The starting design was a 125-residue nanobody (VHH) modelled against bacterial ferrous iron transport protein A, where it sat across a helix and the loop beyond it. Every structure and binding outcome described here was computed, not measured.

Target sequence: MGDGLRSGDGLRSLAVGERASVIGFKEGTKHYRQKLLAMGLTPGAEITVVRVAPLGDPVEIKVRGFSLSLRKDEADALKIERLAP

Starting binder sequence: DVQLVESGGGLVQPGGSLRLSCAASGRTSSIYSMGWFRQAPGKEREFVVAINWRGETFDAVSLEGRFTISRDNAKNTVYLQINSLRPEDTAVYYCASLVREPYSSTGGYTFDLYWGQGTLVTVSS

Predicted complex (target, then binder):
């Protein structure tokens, strides 16, 4: 049985203020991977959710001291791990 | 529309060093980050290193710090210093620029990734 936290814990499922670490990229998303890496969303990067639009698109995050907005498909390409507050 | 021109590729011996350059032109004021990817024969293009508009750098952990990016803002140029070259570093090295574009429906932004034509680095055994 897999960890239930992973099946529903993509970036768009995080609450505002939640912290997470980038651990990689989902299969079949190499197009978005290149963009995300160029944004600084590399494995080990810490992010904080700043805002989630009503339909989950876009998601605003804080990373490396600045904010950026991710579209649904960009956000869905990240594998993340929640961090303790 | 950003144009990127790489230079500095060539043949080097294992253990050597090389410095690549990438000059950007066009809509350079909208550049969010610039960086380097590489593609070895038969492999997918992989991330190497990038530098953002604040001067912060981020690199692929597997490269063990042998790849250093720097930027000359006056020339809109980034450089890739490659040290302790190994045969497995043989690849075409591509400059990439992430450009911020307005997203009209919400006032937010999207990003487009522009590529140079690449410069070949060959590390001979």
């Amino acid at each position: 049985m897999g960890d239930g936290l992973r099946s529903g814990d993509g970036l768009r499922s995080l609450a505002v203020g939640e912290r997470a670490s980038v651990i990689g990229f989902k299969e079949g998303t190499k197009h978005y991977r290149q963009k995300l890496l160029a944004m600084g969303l590399t494995p080990g990067a810490e992010i904080t959710v700043v805002r989630v639009a009503p339909l989950g698109d876009p998601v605003e995050i804080k990373v490396r001291g600045f904010s950026l907005s991710l579209r649904k498909d960009e956000a869905d390409a990240l594998k993340i791990e929640r961090l303790a507050p | 529309d950003v144009q990127l021109v790489e230079s500095g590729g060539g043949l080097v011996q294992p253990g050597g060093s090389l410095r690549l350059s990438c000059a950007a032109s066009g809509r350079t004021s909208s550049i969010y980050s610039m960086g380097w990817f590489r593609q070895a024969p038969g492999k997918e293009r992989e991330f190497v290193v990038a530098i953002n508009w604040r001067g912060e750098t981020f690199d692929a952990v597997s490269l063990e710090g042998r790849f250093t990016i720097s930027r000359d803002n006056a020339k809109n140029t980034v450089y890739l210093q490659i040290n302790s070259l190994r045969p497995e570093d043989t690849a075409v090295y591509y400059c990439a620029s992430l450009v911020r574009e307005p997203y009209s429906s919400t006032g937010g932004y999207t990003f487009d990734l522009y590529w140079g034509q690449g410069t070949l680095v060959t590390v001979s055994s």

Residues are numbered sequentially along each chain, not by an antibody scheme. From the binder's CDR3, Leu98 lay against target Lys35, Ala38 and Met39, Phe111 touched Met39 and made a backbone hydrogen bond to Lys35, Leu113 met Gln34, and Tyr103 hydrogen-bonded to Arg71. In CDR1, Tyr32 touched target Met39 and Ser33 hydrogen-bonded to the Ala38 backbone, while Phe58 of CDR2 covered target Gly40, Thr42 and Arg64. In the framework, Phe37 and Trp115 met target Gln34, Phe47 met Leu37, and Glu44 formed a salt bridge with Lys30. Each variant was built on and compared with the template, the leading design at that point, and all mutations were in the binder.

Once p.Leu98Lys/p.Phe111Trp was introduced, the nanobody became a far weaker binder in the prediction. It could not be placed reliably on the target. Both original CDR3 residues had shared target Met39, so a charge at 98 or a larger ring at 111 may have disrupted this nonpolar patch, but their effects could not be separated.

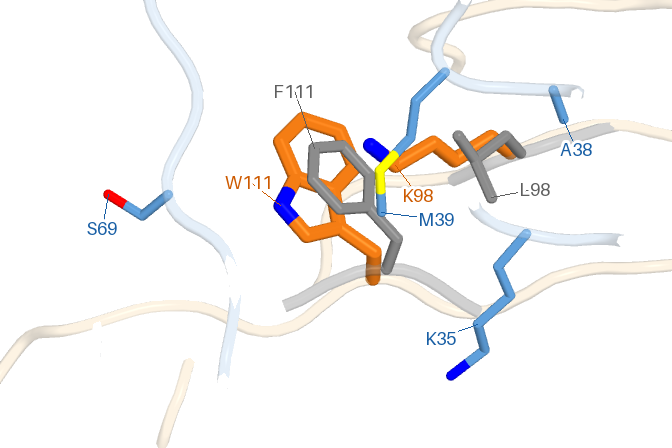
Close-up of p.Leu98Lys/p.Phe111Trp laid onto the template's pose, with old side chains gray, new ones orange and target Lys35, Ala38, Met39 and Ser69 blue. The close-ups each come from a single predicted structure, whose polar contacts are dashed; a bond that most other predictions lack is treated as absent in the text.

Against the template, the p.Tyr103Val/p.Leu113Trp variant lost on predicted affinity. The short, nonpolar Val103 kept none of the tyrosine's hold on target Arg71. The binder also adopted a different pose, in which position 113 left target Gln34 and the tryptophan lay against Met39, Gly40, Arg64 and Phe66. Either mutation could have caused the loss.

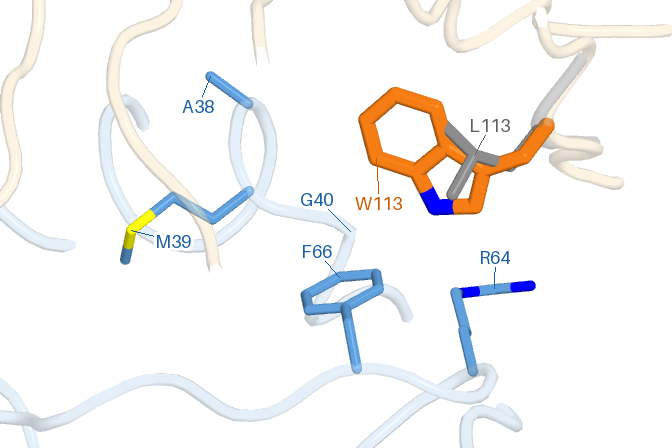
Position 113 in p.Leu113Trp, with the old binder laid onto the new pose, near target Met39, Gly40, Arg64 and Phe66.

The modelled interface after p.Tyr32Gly was plausibly less stable. The CDR1 tyrosine had rested against target Met39, whereas glycine made no lasting contact. Removing the ring probably left nonpolar target surface uncovered and may also have loosened the loop.

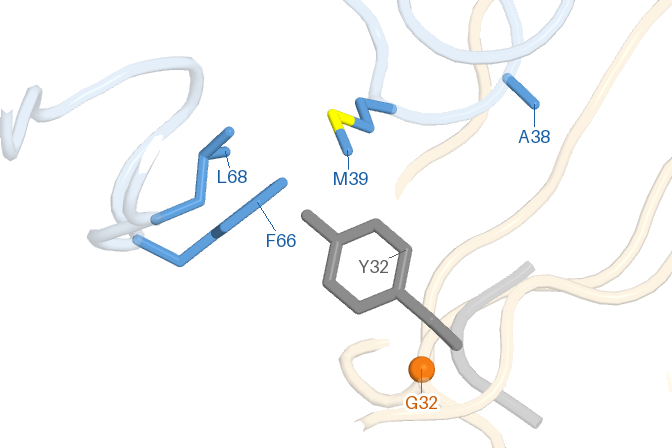
Close-up of p.Tyr32Gly with target Ala38, Met39, Phe66 and Leu68.

Predicted engagement of the target by the p.Phe58Ser variant waned. Of target Gly40, Thr42 and Arg64, serine reached only Arg64. Binder Phe37 gained a contact with target Leu37, and Asn52 with Phe66, but these apparently did not replace a broad ring lying over the target loop.

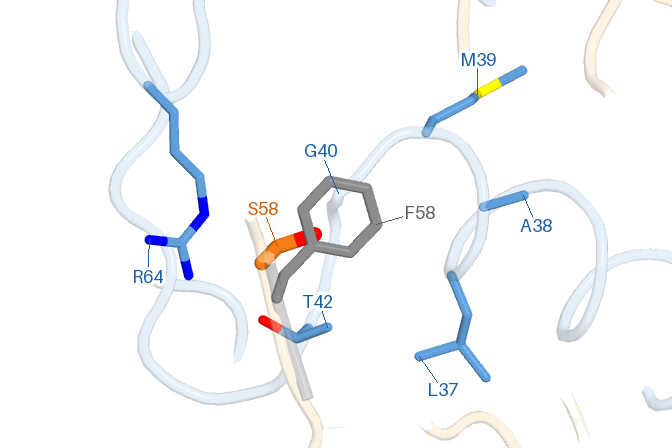
Close-up of p.Phe58Ser with target Gly40, Thr42 and Arg64.

The computed effect of p.Phe111Tyr on affinity was beneficial, and this variant became the template. Tyrosine retained both the backbone hydrogen bond to target Lys35 and the contact with Met39, while binder Tyr32 gained a contact with target Leu68. The hydroxyl added polarity without sacrificing the ring, but it had no evident partner in this model, so the contacts explained the gain only in part.

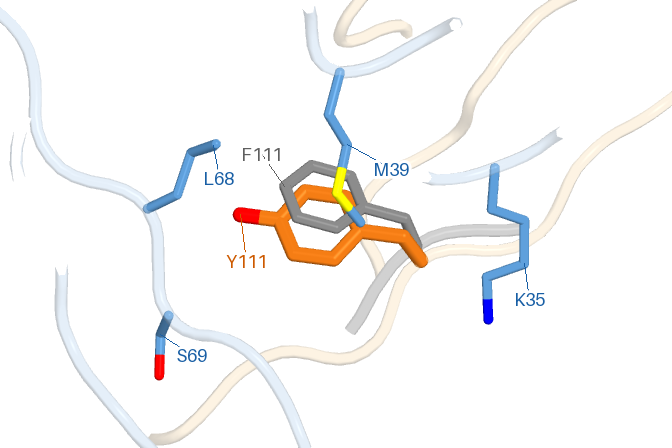
Close-up of p.Phe111Tyr with target Lys35, Met39, Leu68 and Ser69.

With p.Tyr111Met/p.Leu113Phe introduced, the design was predicted to bind far more weakly. Met111 preserved the interactions with target Lys35 and Met39, and Phe113 added Ala38 to the leucine's contacts with Gln34 and Lys35. However, binder Trp115 lost Gln34. The bulkier residue at 113 may have displaced its neighbor, although the ring at 111 had been removed at the same time.

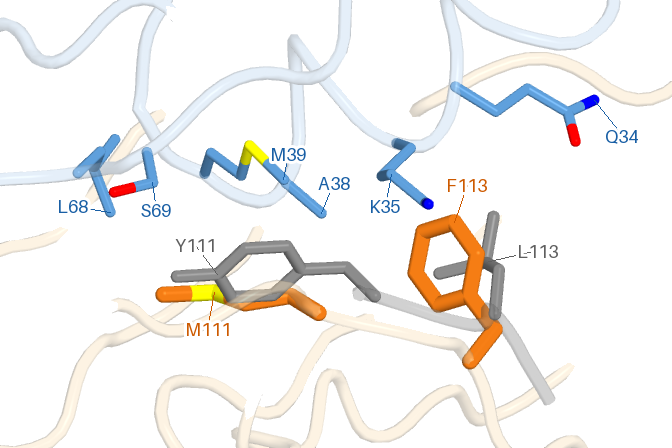
Close-up of p.Tyr111Met/p.Leu113Phe with target Gln34, Lys35, Ala38 and Met39.

The p.Tyr32Phe/p.Arg54Asn variant won on predicted affinity and replaced the template. Phe32 lay against target Phe66 and Leu68, as Tyr32 had by this stage. In CDR2, Arg54 had hydrogen-bonded to the target Gly65 backbone and touched Phe66, whereas asparagine only grazed them. Elsewhere, binder Phe47 gained target Thr42, Asn52 gained Phe66, and Tyr111 settled against Lys35. A fully nonpolar ring may have suited position 32, and removing a positive charge near target Arg64 may have helped, but this pair could not apportion the credit.

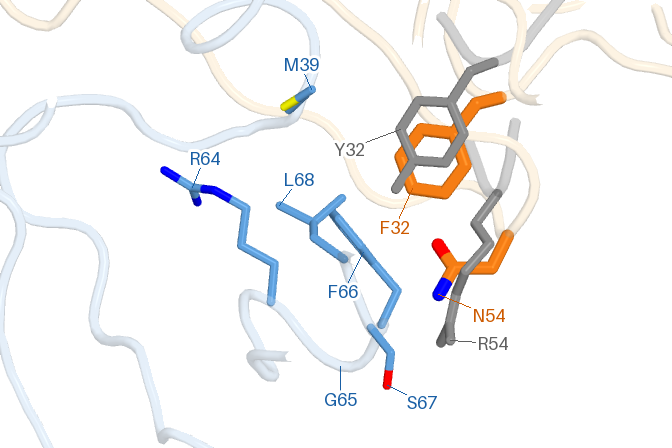
Close-up of p.Tyr32Phe/p.Arg54Asn with target Arg64, Gly65, Phe66 and Leu68.

After p.Ser33Thr/p.Leu113Ser, the computed interface was plausibly much less stable. Thr33 lost the serine's hydrogen bond to the target Ala38 backbone and only brushed that residue, perhaps because its extra methyl group hindered the approach. Ser113 gave up target Gln34 and scarcely reached Lys35. Two interactions with the helix had thus gone together, and a new contact between binder Phe37 and Ala38 did not compensate.

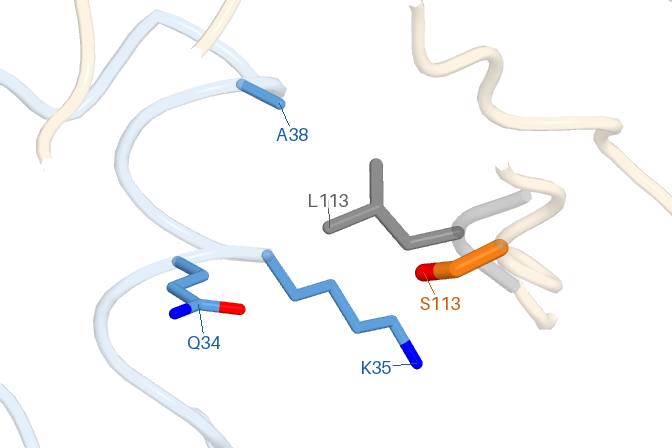
Position 113 in p.Leu113Ser, with target Gln34, Lys35 and Ala38.

Engagement by the p.Leu113Gly variant fell sharply in the prediction. Leucine had lain against target Gln34, and without it no dependable binding arrangement emerged. This single mutation showed that position 113 mattered in its own right, probably because the side chain filled space against the helix and steadied the base of CDR3.

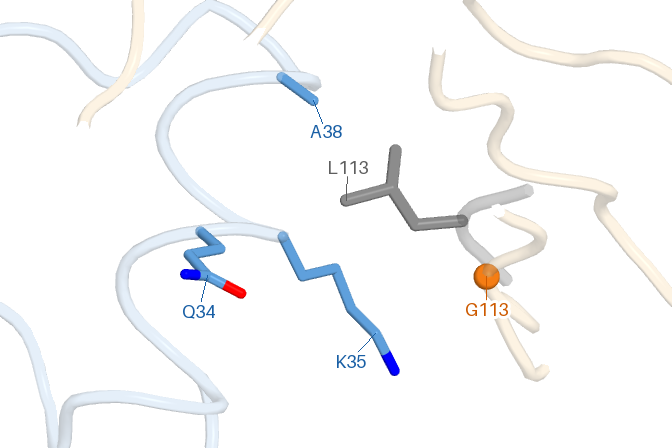
Close-up of p.Leu113Gly with target Gln34, Lys35 and Ala38.

For p.Ser105Tyr, essentially no effect on affinity was expected. Neither residue made sustained contact with the target, so the added CDR3 ring had nothing to cover. Binder Leu98 and Tyr111 lost side-chain contact with target Lys35 without evident cost, and the template was kept.

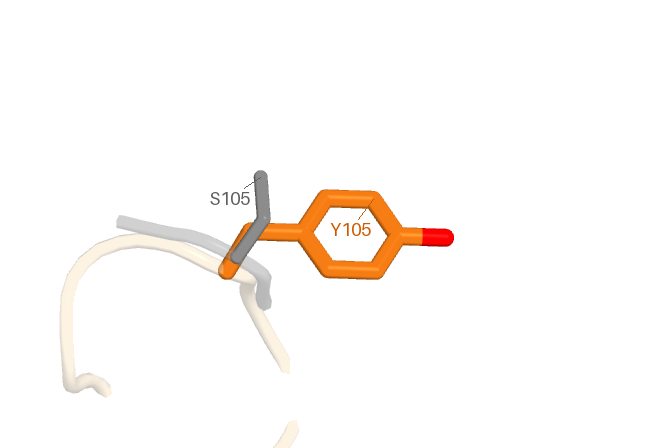
Close-up of p.Ser105Tyr, with no target residue near enough to be drawn.

Once p.Leu113Arg was introduced, the nanobody was modelled as a far weaker binder. Its position on the target became uncertain, leaving no contacts to interpret. Arginine would have put a long, positively charged chain where leucine met target Gln34, next to the positive Lys35. Together with the glycine result, this suggested that the site needed a nonpolar side chain of suitable shape.

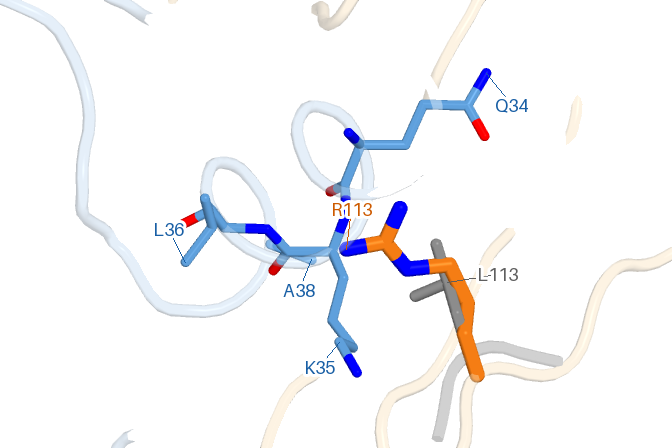
The p.Leu113Arg variant laid onto the template's pose, with target Gln34, Lys35, Leu36 and Ala38.

Compared with the template, the p.Gly108Arg variant roughly tied on computed affinity and was not carried forward. The CDR3 glycine had only skimmed target Ser69. Arginine formed a salt bridge with target Asp57 and touched Pro58, and the binder Gly107 backbone hydrogen-bonded to Ser69. However, the new charge lay close to target Arg71, and binder Tyr111 lost side-chain contact with Lys35 and Leu68. These gains and costs may have cancelled.

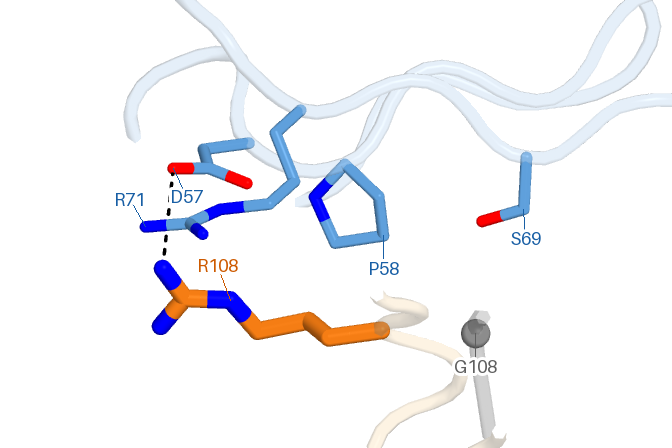
Close-up of p.Gly108Arg with target Asp57, Pro58, Ser69 and Arg71.

The predicted interface after p.Leu98Val/p.Leu113Tyr was plausibly far less stable. No trustworthy pose was obtained. Valine would have shortened the side chain facing target Lys35, Ala38 and Met39, while tyrosine would have added bulk beside Gln34. The other results at 113 made tyrosine a suspect, but valine was not tested alone.

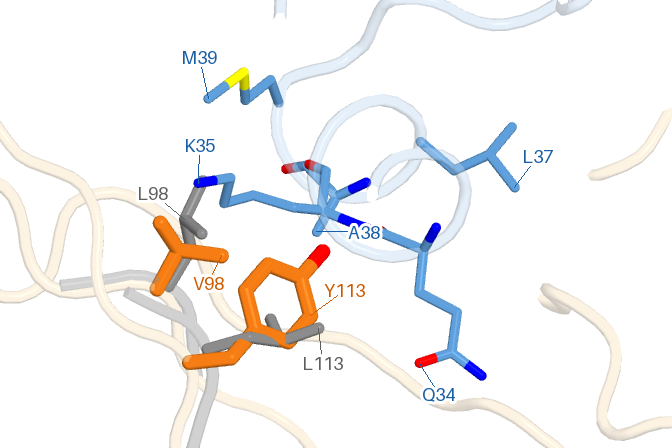
The p.Leu98Val/p.Leu113Tyr variant laid onto the template's pose, with target Gln34, Lys35, Ala38 and Met39.

Modelled engagement of the target by the p.Leu98Ile variant intensified, and it became the template. Isoleucine met the same target residues as leucine: Lys35, Ala38 and Met39. Binder Phe37 gained Ala38, while Tyr111 lost its side-chain contact with Lys35. These small shifts did not clearly explain the gain. Moving the branch nearer the backbone, with size and nonpolar character unchanged, may have improved the fit against the helix.

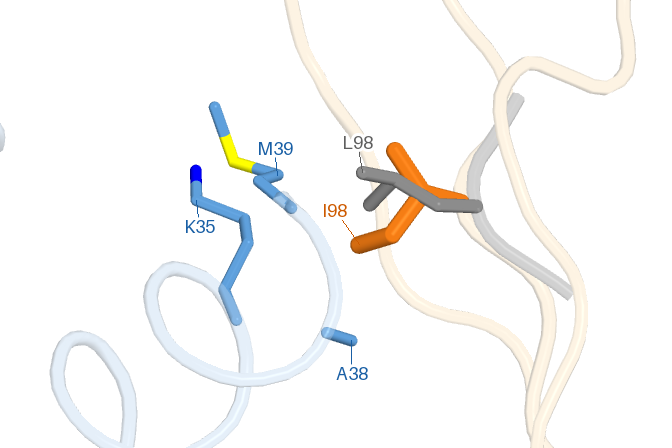
Close-up of p.Leu98Ile with target Lys35, Ala38 and Met39.

The expected effect of p.Tyr111Met on affinity was detrimental. In this template, Tyr111 also reached target Leu68 and hydrogen-bonded to the Ser69 backbone. Methionine lost both interactions, keeping the backbone bond to Lys35 and the contact with Met39. Binder Glu56 exchanged its contact with target Phe66 for a salt bridge with Arg64, Phe32 gained Met39, and Tyr103 lost its contact with Arg71. A rigid ring tipped with a hydroxyl appeared to bridge the target's helix and strand better than a flexible chain, consistent with tyrosine's earlier advantage over phenylalanine.

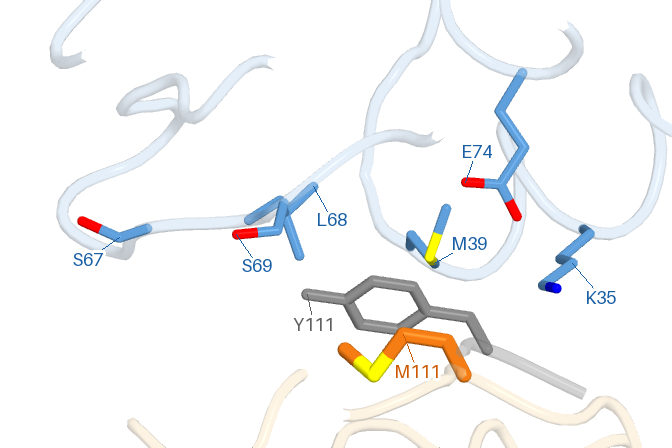
Close-up of p.Tyr111Met with target Lys35, Met39, Leu68 and Ser69.

When p.Phe32Tyr was introduced, predicted binding weakened. The restored tyrosine kept the contacts with target Phe66 and Leu68 and even added a hydrogen bond to the Ser67 backbone. That bond may not have repaid the cost of stripping water from the hydroxyl beside nonpolar residues. This reversal supported a contribution from Phe32 to the earlier paired gain, while leaving the role of Asn54 unresolved.

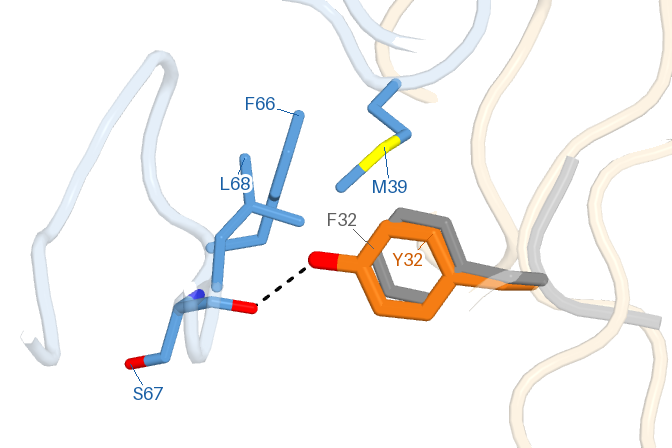
Close-up of p.Phe32Tyr with target Met39, Phe66, Ser67 and Leu68.

Against the template, the p.Ser33Leu/p.Ile98Asn variant lost heavily on predicted affinity. The complex could not be modelled with confidence. Leucine could not make the serine's side-chain hydrogen bond to target Ala38, and asparagine would have placed a polar amide against Ala38 and Met39. Both mutations affected the same turn of the helix, and neither could be singled out.

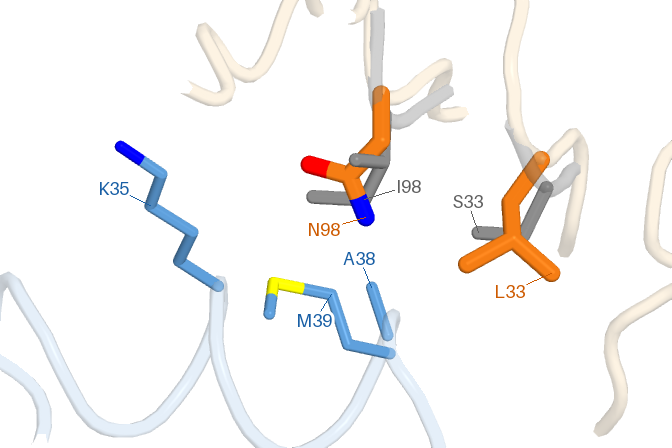
The p.Ser33Leu/p.Ile98Asn variant laid onto the template's pose, with target Lys35, Ala38 and Met39.

The best design overall carried p.Tyr32Phe/p.Arg54Asn/p.Leu98Ile/p.Phe111Tyr. It was predicted to bind far better than the starting design, and its interface was modelled with confidence.

Final binder sequence: DVQLVESGGGLVQPGGSLRLSCAASGRTSSIFSMGWFRQAPGKEREFVVAINWNGETFDAVSLEGRFTISRDNAKNTVYLQINSLRPEDTAVYYCASIVREPYSSTGGYTYDLYWGQGTLVTVSS

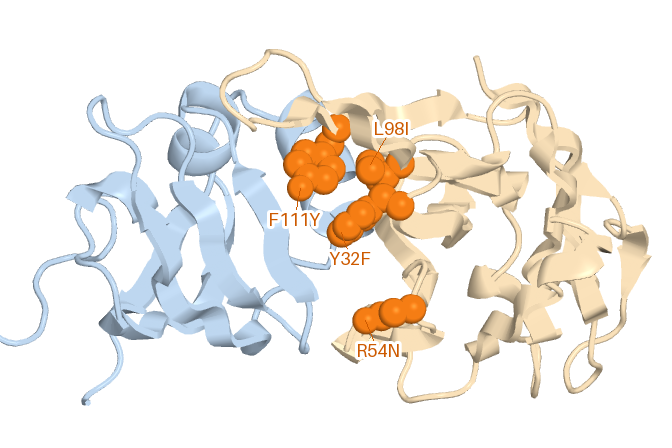
The whole final complex, with the target pale blue, the binder pale orange and the side chains that differ from the start as orange spheres.

Overall, the predictions favored close, mostly nonpolar coverage of the target helix from Gln34 to Met39 and of the strand residues Phe66 and Leu68. Against the helix, the binder did best with isoleucine at 98 and leucine at 113, where every replacement, smaller, aromatic or charged, belonged to a poorer variant. Rings were preferred at three positions: phenylalanine at 32 against target Phe66 and Leu68, phenylalanine at 58 over the Gly40 loop and Arg64, and tyrosine at 111 between Met39 and the Ser69 backbone. Binder Ser33, bonded to the Ala38 backbone, and Tyr103, beside Arg71, also appeared worth keeping, although both were changed only alongside other mutations.

The predictions argued against removing those rings, against a hydroxyl on the ring at 32 and, less directly, against polar or charged side chains at 98. Extra bulk at 105 and a salt bridge from 108 brought no expected benefit. On this target, the models favored conservative changes to residues already at the interface over simply adding contacts.